The target is the bacillithiol system protein YtxJ from Luteitalea.

Target sequence: MRVLTSLDALEAALASAASDPVLFFKHSETCGMSLQAHEEMRDLVADPEWPVPVYLVSVQASRPVSNAMAARFGVRHASPQVLLVRDGAVQWHTSHLAITVGAIHAAVNA

Starting nanobody, numbered sequentially along the chain: QVQLQESGGGLVQAGGSLRLSCAASGNSISRYTMGWYRQAPGKEREFVAAIGRRGSAGYADSVKGRFTISRDNAKNTVYLQMNSLKPEDTAVYYCASGYRKYWGQGTQVTVSS

Predicted starting complex, target first:
Amino acid sequence: MRVLTSLDALEAALASAASDPVLFFKHSETCGMSLQAHEEMRDLVADPEWPVPVYLVSVQASRPVSNAMAARFGVRHASPQVLLVRDGAVQWHTSHLAITVGAIHAAVNA
Amino acid sequence: QVQLQESGGGLVQAGGSLRLSCAASGNSISRYTMGWYRQAPGKEREFVAAIGRRGSAGYADSVKGRFTISRDNAKNTVYLQMNSLKPEDTAVYYCASGYRKYWGQGTQVTVSS
């Protein structure tokens, strides 16, 4: 997973993945559900054939980026949260205990 | 390398049930995401279900609530329980490991009205 720490990095990630999907993962180091979601996301990217980039945003360490994502995408903030973005628009999102490898595979293949 | 072998397909009446099995050999599947895909005649192969190594499952909208993916790592096997089958579920069903890298040979499921 690649960590985003600035608004410029967020816009660069969106620009680099114009027609291709990307995943954004908002997590909180202080939330137990975020630890479980983080393990699901690590399992996802552990497959060397997984083709969808995953960007990590720490809600505590990068609050301005987390806030900008909610505003930019028009999706209410949640922590943990996963968003699938294609063509600059959110195609799918989920949060909390619904963040699973199975759900993400379903969304990516939809 | 992992080799996958599907079984359990056949002819079934609409509303009926089938259970597909995917036996893996060559390597353990315990650390991998496993999935089921299907291909109807004249159509592209489409996603049906996936299950993570921790047992989390996800489904295509068209099968959600009717199909259940499961895994038995001790038997190195993945299952697809298909209930309330419809004619549009007719397809060759394929087991896959990882993100669509390794495929089985497929098993035919035919649902008659």

All structures and outcomes below were computed, and none was confirmed by experiment.

## Variant 1: positions 57 and 100

In this binder, Ala57→Pro in CDR2 with Arg100→Lys in CDR3 was predicted to leave binding essentially unaltered. Proline, like alanine, only grazed target Thr100, Gly102 and Ala103. Lysine formed a hydrogen bond to target Asn109, which arginine had merely brushed, without any net benefit. The starting design remained the reference.

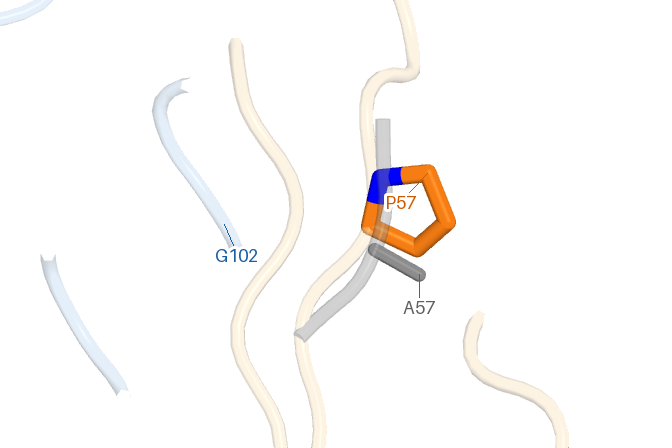
Ala57→Pro near target Gly102, with the old side chain gray, the new one orange and target residues blue. In every panel, a dashed line is a polar contact in that particular model; a bond that most other predictions lack is treated as absent in the text.

## Variant 2: position 52

Gly52→Leu in CDR2 was a probable impairment. Glycine had lain lightly against target Val101, whereas leucine packed on Asp43, Leu44 and Val101. Binder Tyr32, Thr33 and Phe47 found new contacts, but Thr33 lost target Val101 and His105, and Phe47 lost Asn109. The added bulk seems to have shifted the binder out of its fit, and the mutation was dropped.

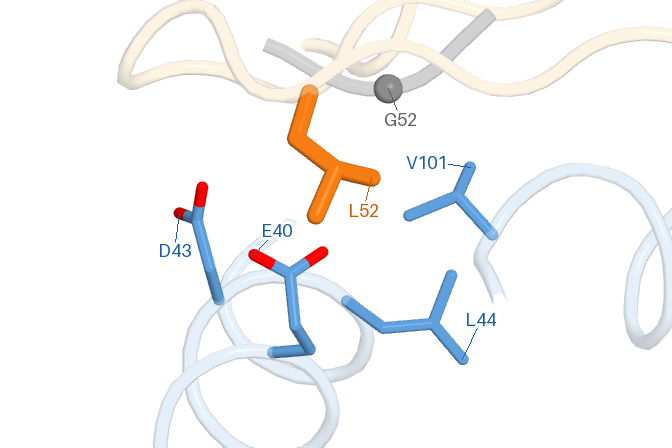
Gly52→Leu with target Glu40, Asp43, Leu44 and Val101.

## Variant 3: positions 53 and 101

With Arg53→Ile in CDR2 and Lys101→Pro in CDR3, the binder was expected to bind far less strongly. Arg53 had packed and formed a salt bridge with target Asp43, and Lys101 had done the same with Glu49. Isoleucine hardly reached Asp43, and proline made no stable contact. Binder Tyr99 gained packing on target His105, but losing two charge pairs on an acidic surface probably outweighed it. Neither mutation was kept.

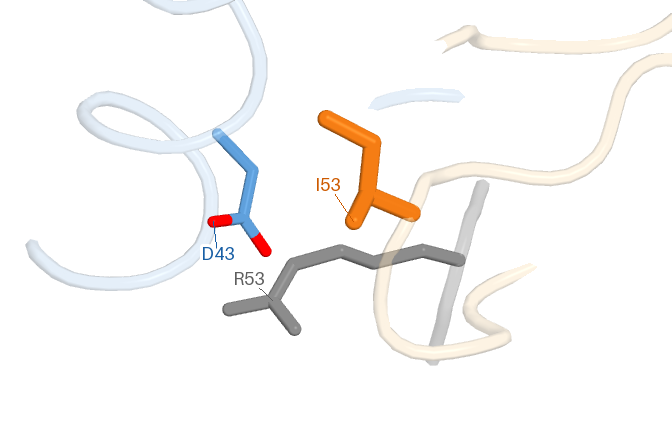
Arg53→Ile beside target Asp43.

## Variant 4: positions 54 and 56

The CDR2 pair Arg54→Lys and Ser56→Arg made little difference to predicted binding. Lysine gave up the salt bridge to target Asp43. Serine had hydrogen-bonded to target Glu40 and the Gly102 backbone and packed on Thr100; arginine instead lay against Gln36 and Glu40, with a hydrogen bond to the first and a salt bridge to the second. Gains and losses may have cancelled, and the reference stood.

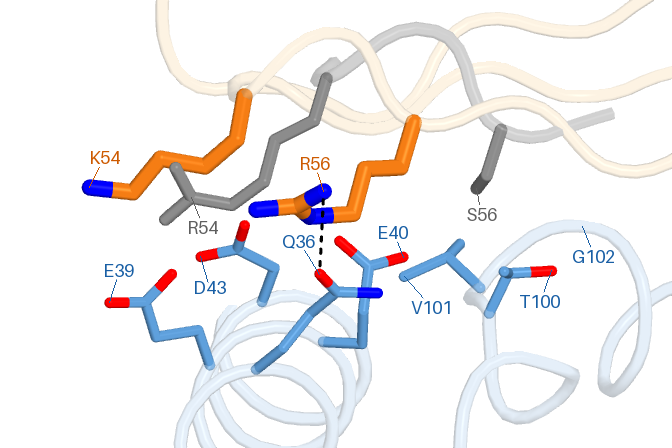
Ser56→Arg and Arg54→Lys with target Gln36, Glu40, Asp43, Thr100 and Gly102.

## Variant 5: positions 56 and 100

Ser56→Gly with Arg100→Asn was a probable improvement. Glycine exchanged serine's contacts for a backbone-to-backbone hydrogen bond with target Gly102. Asparagine lost arginine's faint contact with target Asn109, and binder Arg53 lost its salt bridge to Asp43. Glycine's small size and flexibility may have let CDR2 settle against the target helix, although the two effects were not separated. This variant became the reference.

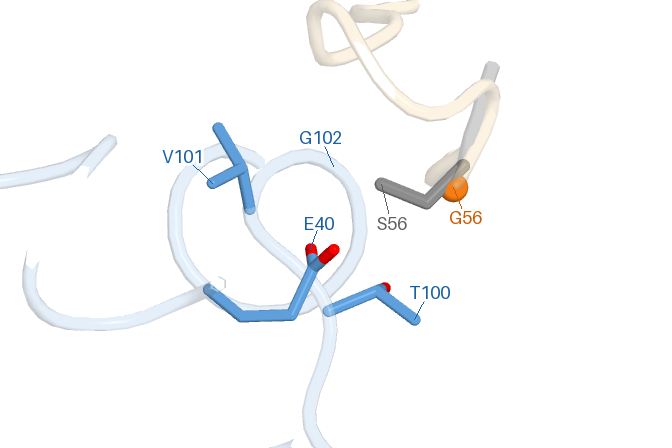
Ser56→Gly with target Glu40, Thr100, Val101 and Gly102.

## Variant 6: positions 52 and 98

Carrying Gly52→Leu and, in CDR3, Gly98→Ile, the binder was expected to bind far less strongly. Gly52 had skimmed target Val101 and Gly102, and Gly98 had skimmed Asp47. The variant could not be placed reliably on the target, so its contacts were unknown. Leu52 had already been unfavorable alone, and a branched hydrophobic group near a carboxylate may have added to the cost. Both were discarded.

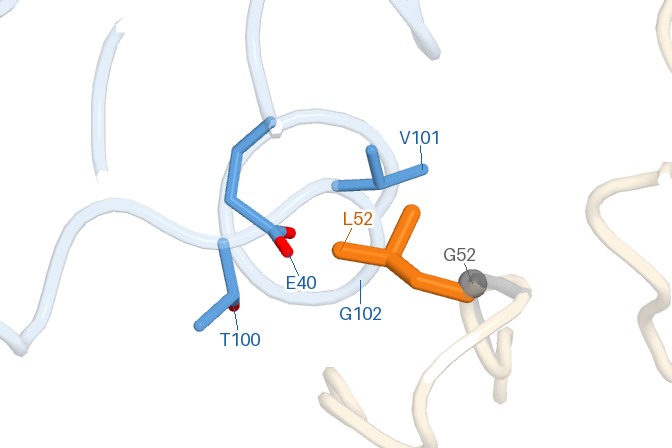
Gly52→Leu, laid onto the reference pose, with target Glu40, Thr100, Val101 and Gly102.

## Variant 7: position 98

Gly98→Arg was predicted to boost binding. Where glycine had scarcely met target Asp47, arginine formed a salt bridge with it and packed on Pro48. A long, flexible side chain with a positive tip suits an acidic loop, since its stem can rest on proline while its charge reaches the carboxylate. The gain belonged to this single mutation, which entered the reference.

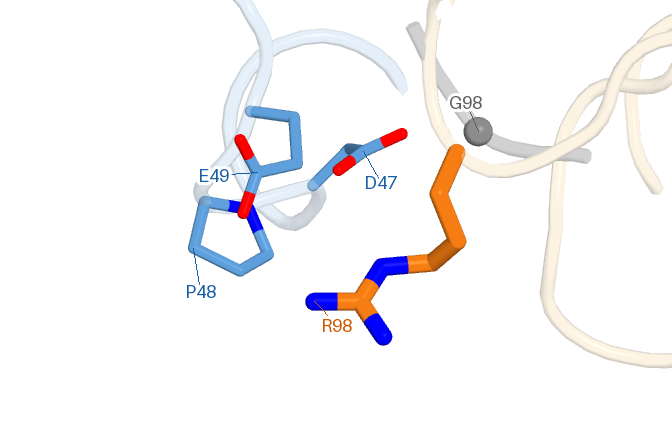
Gly98→Arg with target Asp47, Pro48 and Glu49.

## Variant 8: positions 58 and 99

Gly58→Lys in CDR2 with Tyr99→Ile in CDR3 was a probable severe impairment. Gly58 had made slight contact with target Gly102, Ala103 and Ala106, while Tyr99 had packed on Glu49, Trp50, Pro51 and His105. No dependable binding position emerged for the variant. Lysine may have crowded the helix, or isoleucine may have fitted poorly in the ring's place. The reference was retained.

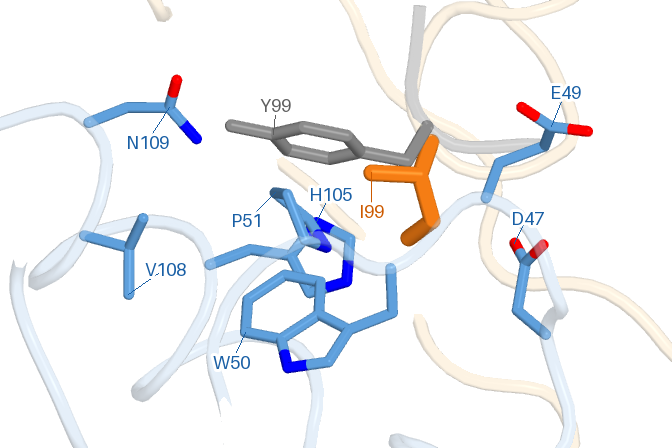
Tyr99→Ile, laid onto the reference pose, with target Glu49, Trp50, Pro51 and His105.

## Variant 9: positions 52 and 56

With Gly52→Ser and the reversion Gly56→Ser, the binder was expected to bind less strongly. Ser52 packed on target Val101, which glycine had only brushed. Ser56 recovered its contacts with target Glu40 and Thr100 but lost the backbone bond to Gly102. Binder Arg53 also regained its salt bridge to Asp43, and Arg98 packed on Glu49. These extra contacts did not explain the decline, which may reflect a need for close backbone approach. Both glycines stayed.

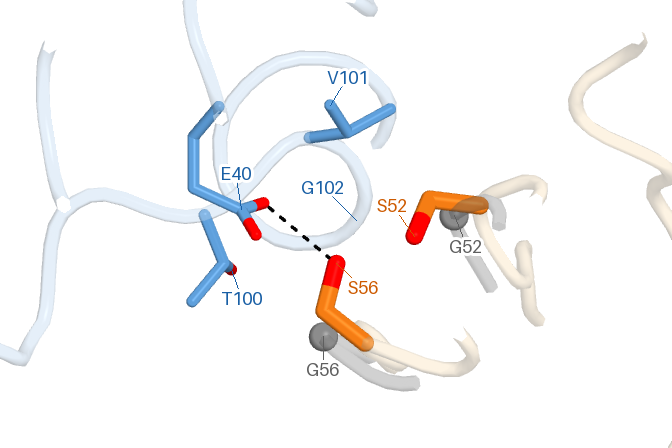
Gly56→Ser and Gly52→Ser with target Glu40, Thr100, Val101 and Gly102.

## Variant 10: removing a hydroxyl at 99

Tyr99→Phe left modelled binding about the same. Phenylalanine preserved the packing on target Glu49, Trp50 and Pro51 but not His105, while binder Arg98 picked up packing on Glu49. The hydroxyl apparently contributed little in this setting. Tyrosine stayed in the reference.

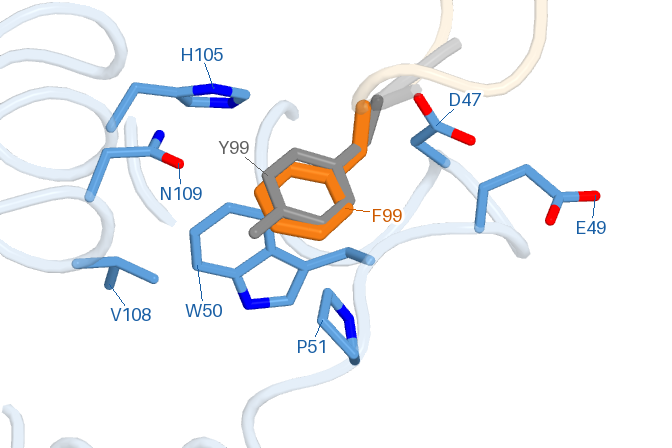
Tyr99→Phe with target Glu49, Trp50, Pro51 and His105.

## Variant 11: removing the ring at 99

Tyr99→Thr was a probable wash. Threonine still packed on target Glu49, Trp50 and His105, lost Pro51, and hydrogen-bonded to Asp47 through both backbone and side chain. Binder Arg98 meanwhile lost its salt bridge to Asp47. New polar contacts seem to have offset the losses, so an aromatic ring was not essential here. The reference did not change.

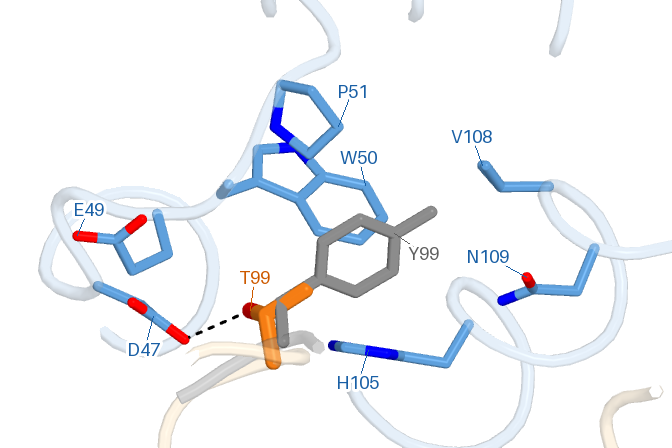
Tyr99→Thr with target Asp47, Glu49, Trp50, Pro51 and His105.

## Variant 12: position 58

Given Gly58→Pro, the binder was expected to bind far less strongly. Glycine had sat lightly against target Gly102, Ala103 and Ala106, and the proline variant had no trustworthy pose. Proline adds bulk, restricts the backbone and removes an amide hydrogen, any of which could disturb a close approach to this helix. It was not kept.

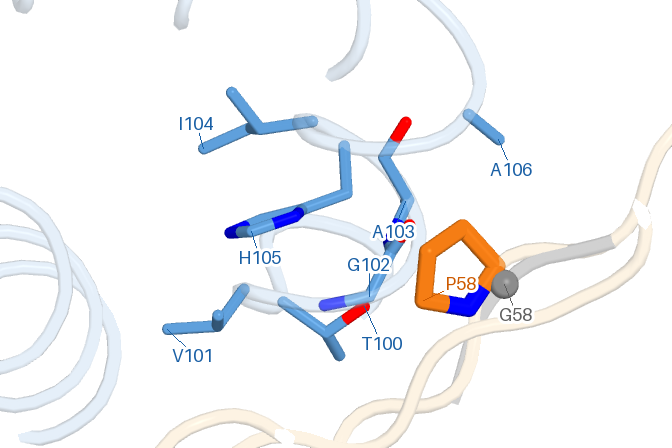
Gly58→Pro, laid onto the reference pose, with target Gly102, Ala103 and Ala106.

## Variant 13: positions 52 and 58

Gly52→Thr with Gly58→Ile was predicted to reduce binding sharply. The glycines had grazed the target helix, Gly52 at Val101 and Gly58 at Gly102, Ala103 and Ala106. Again the modelled complex was too uncertain to show new contacts. Both replacements branch right next to the backbone, where there was probably little room. Neither was carried forward.

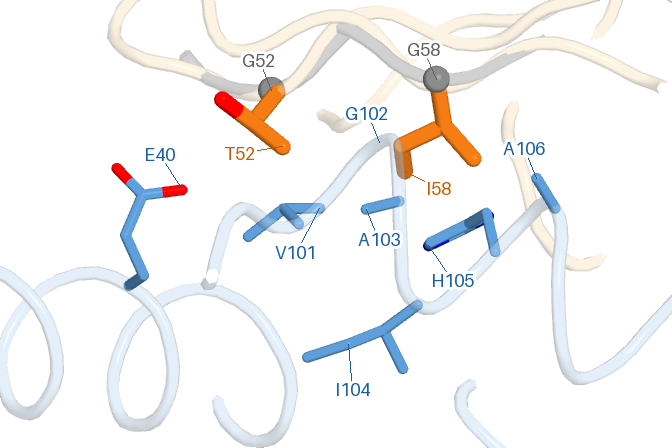
Gly58→Ile and Gly52→Thr, laid onto the reference pose, with target Val101, Gly102, Ala103 and Ala106.

## Variant 14: positions 33 and 100

Thr33→Asn in CDR1 with the reversion Asn100→Arg was a probable improvement. Threonine had packed on target Val101 and His105; asparagine kept Val101 and reached the Asp43 backbone with a hydrogen bond. Arg100 hydrogen-bonded to target Asn109, where asparagine had made no lasting contact. Binder Tyr99 also bonded to Asn109, and Arg98 packed on Glu49. This wider polar network plausibly explained the gain, though neither mutation could be credited alone. Both joined the reference.

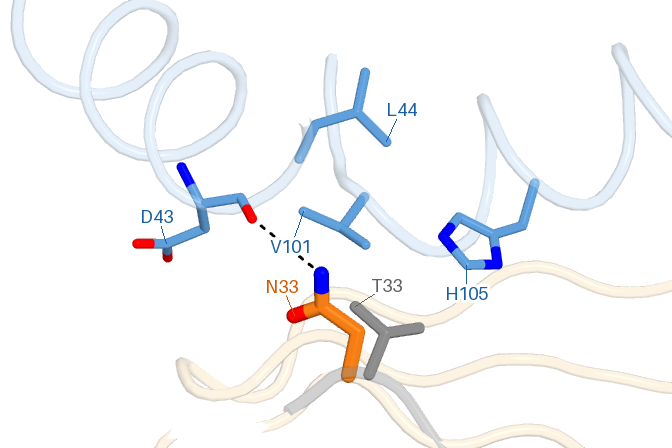
Thr33→Asn with target Asp43, Leu44, Val101 and His105.

## Variant 15: positions 54 and 99

With Arg54→Gln and Tyr99→His, the binder was expected to bind far less strongly. Arg54 had packed and formed salt bridges with target Glu39 and Asp43, whereas neutral glutamine offered only a hydrogen bond to Asp43. Histidine kept the packing on target Trp50, Pro51 and His105 but lost Glu49 and the hydrogen bonds to Asp47 and Asn109. Binder Asn33 and Arg53 also lost their hold on Asp43. Weakening both loops at once was probably too costly, and the reference stood.

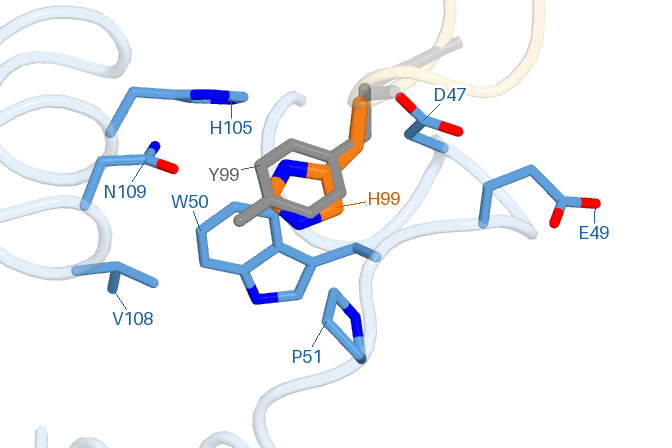
Tyr99→His with target Asp47, Glu49, Trp50, Pro51, His105 and Asn109.

## Variant 16: a methyl group at 58

Gly58→Ala was predicted to reduce binding greatly. Alanine packed on target Gly102 and Ala103, which glycine had only skimmed, but two hydrogen bonds disappeared: binder Asn33 to the Asp43 backbone, and the binder Ala57 backbone to target Thr100. Even one methyl group seems to have wedged the surfaces apart, consistent with the larger residues tried here. Glycine was retained.

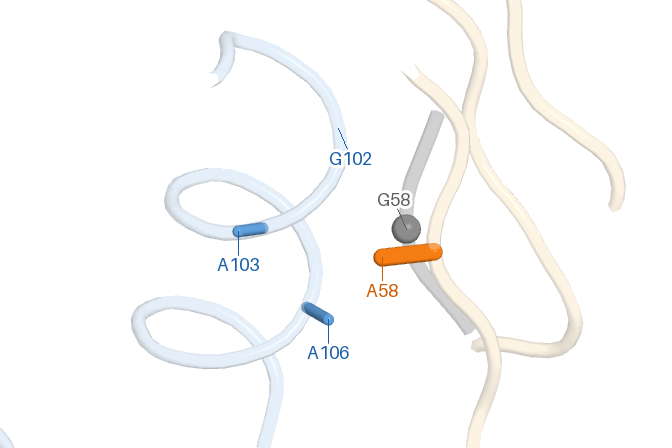
Gly58→Ala with target Gly102, Ala103 and Ala106.

## Variant 17: positions 33 and 54

Asn33→Ser with Arg54→Asn was a probable wash. Serine lost the bond to the target Asp43 backbone and only brushed Val101 and His105. Asparagine gave up the salt bridges to target Glu39 and Asp43, merely grazing Glu40 and Asp43. The contacts did not explain why so little changed, but the result suggested that Arg54 was not indispensable. The reference was kept.

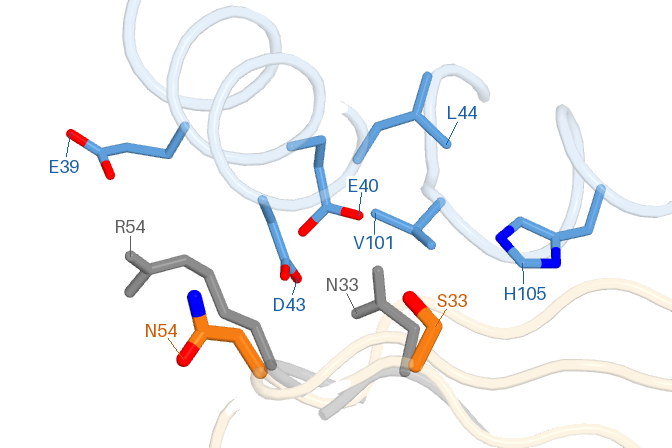
Arg54→Asn and Asn33→Ser with target Glu39, Glu40, Asp43, Val101 and His105.

## What the predictions favored

The best design was variant 14, which differed from the start by Thr33→Asn, Ser56→Gly and Gly98→Arg. It was predicted to bind far better than the starting nanobody, with a confidently modelled interface.

Final sequence: QVQLQESGGGLVQAGGSLRLSCAASGNSISRYNMGWYRQAPGKEREFVAAIGRRGGAGYADSVKGRFTISRDNAKNTVYLQMNSLKPEDTAVYYCASRYRKYWGQGTQVTVSS

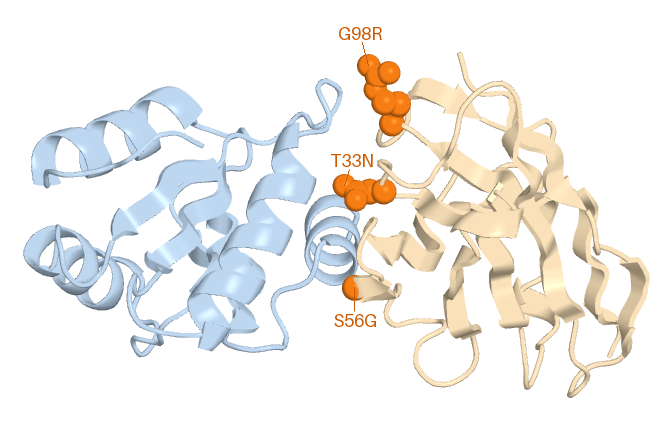
The final complex, with the target pale blue, the binder pale orange and side chains that differ from the start as orange spheres.

The predictions favored positive side chains facing the target's acidic residues: binder Arg98 and Lys101 at the Asp47–Glu49 loop, and Arg53 and Arg54 near Glu39 and Asp43. Arg98 had the clearest individual support, while position 54 tolerated lysine or asparagine in paired mutations.

Binder position 99 covered the target patch around Trp50 and His105, with tyrosine, phenylalanine and threonine performing similarly. Asn33 and Arg100 were favored together, donating hydrogen bonds to the target Asp43 backbone and Asn109. Binder Phe47 and Ala50 supplied nonpolar packing around target His105 but were never varied.

Against the target helix from Val101 to Ala106, the predictions favored glycine at binder positions 52 and 58 and, less certainly, 56. The changes to avoid were any side chain at 52 or 58, even one that added packing, and the joint loss of Arg53 and Lys101 or of Arg54 and Tyr99.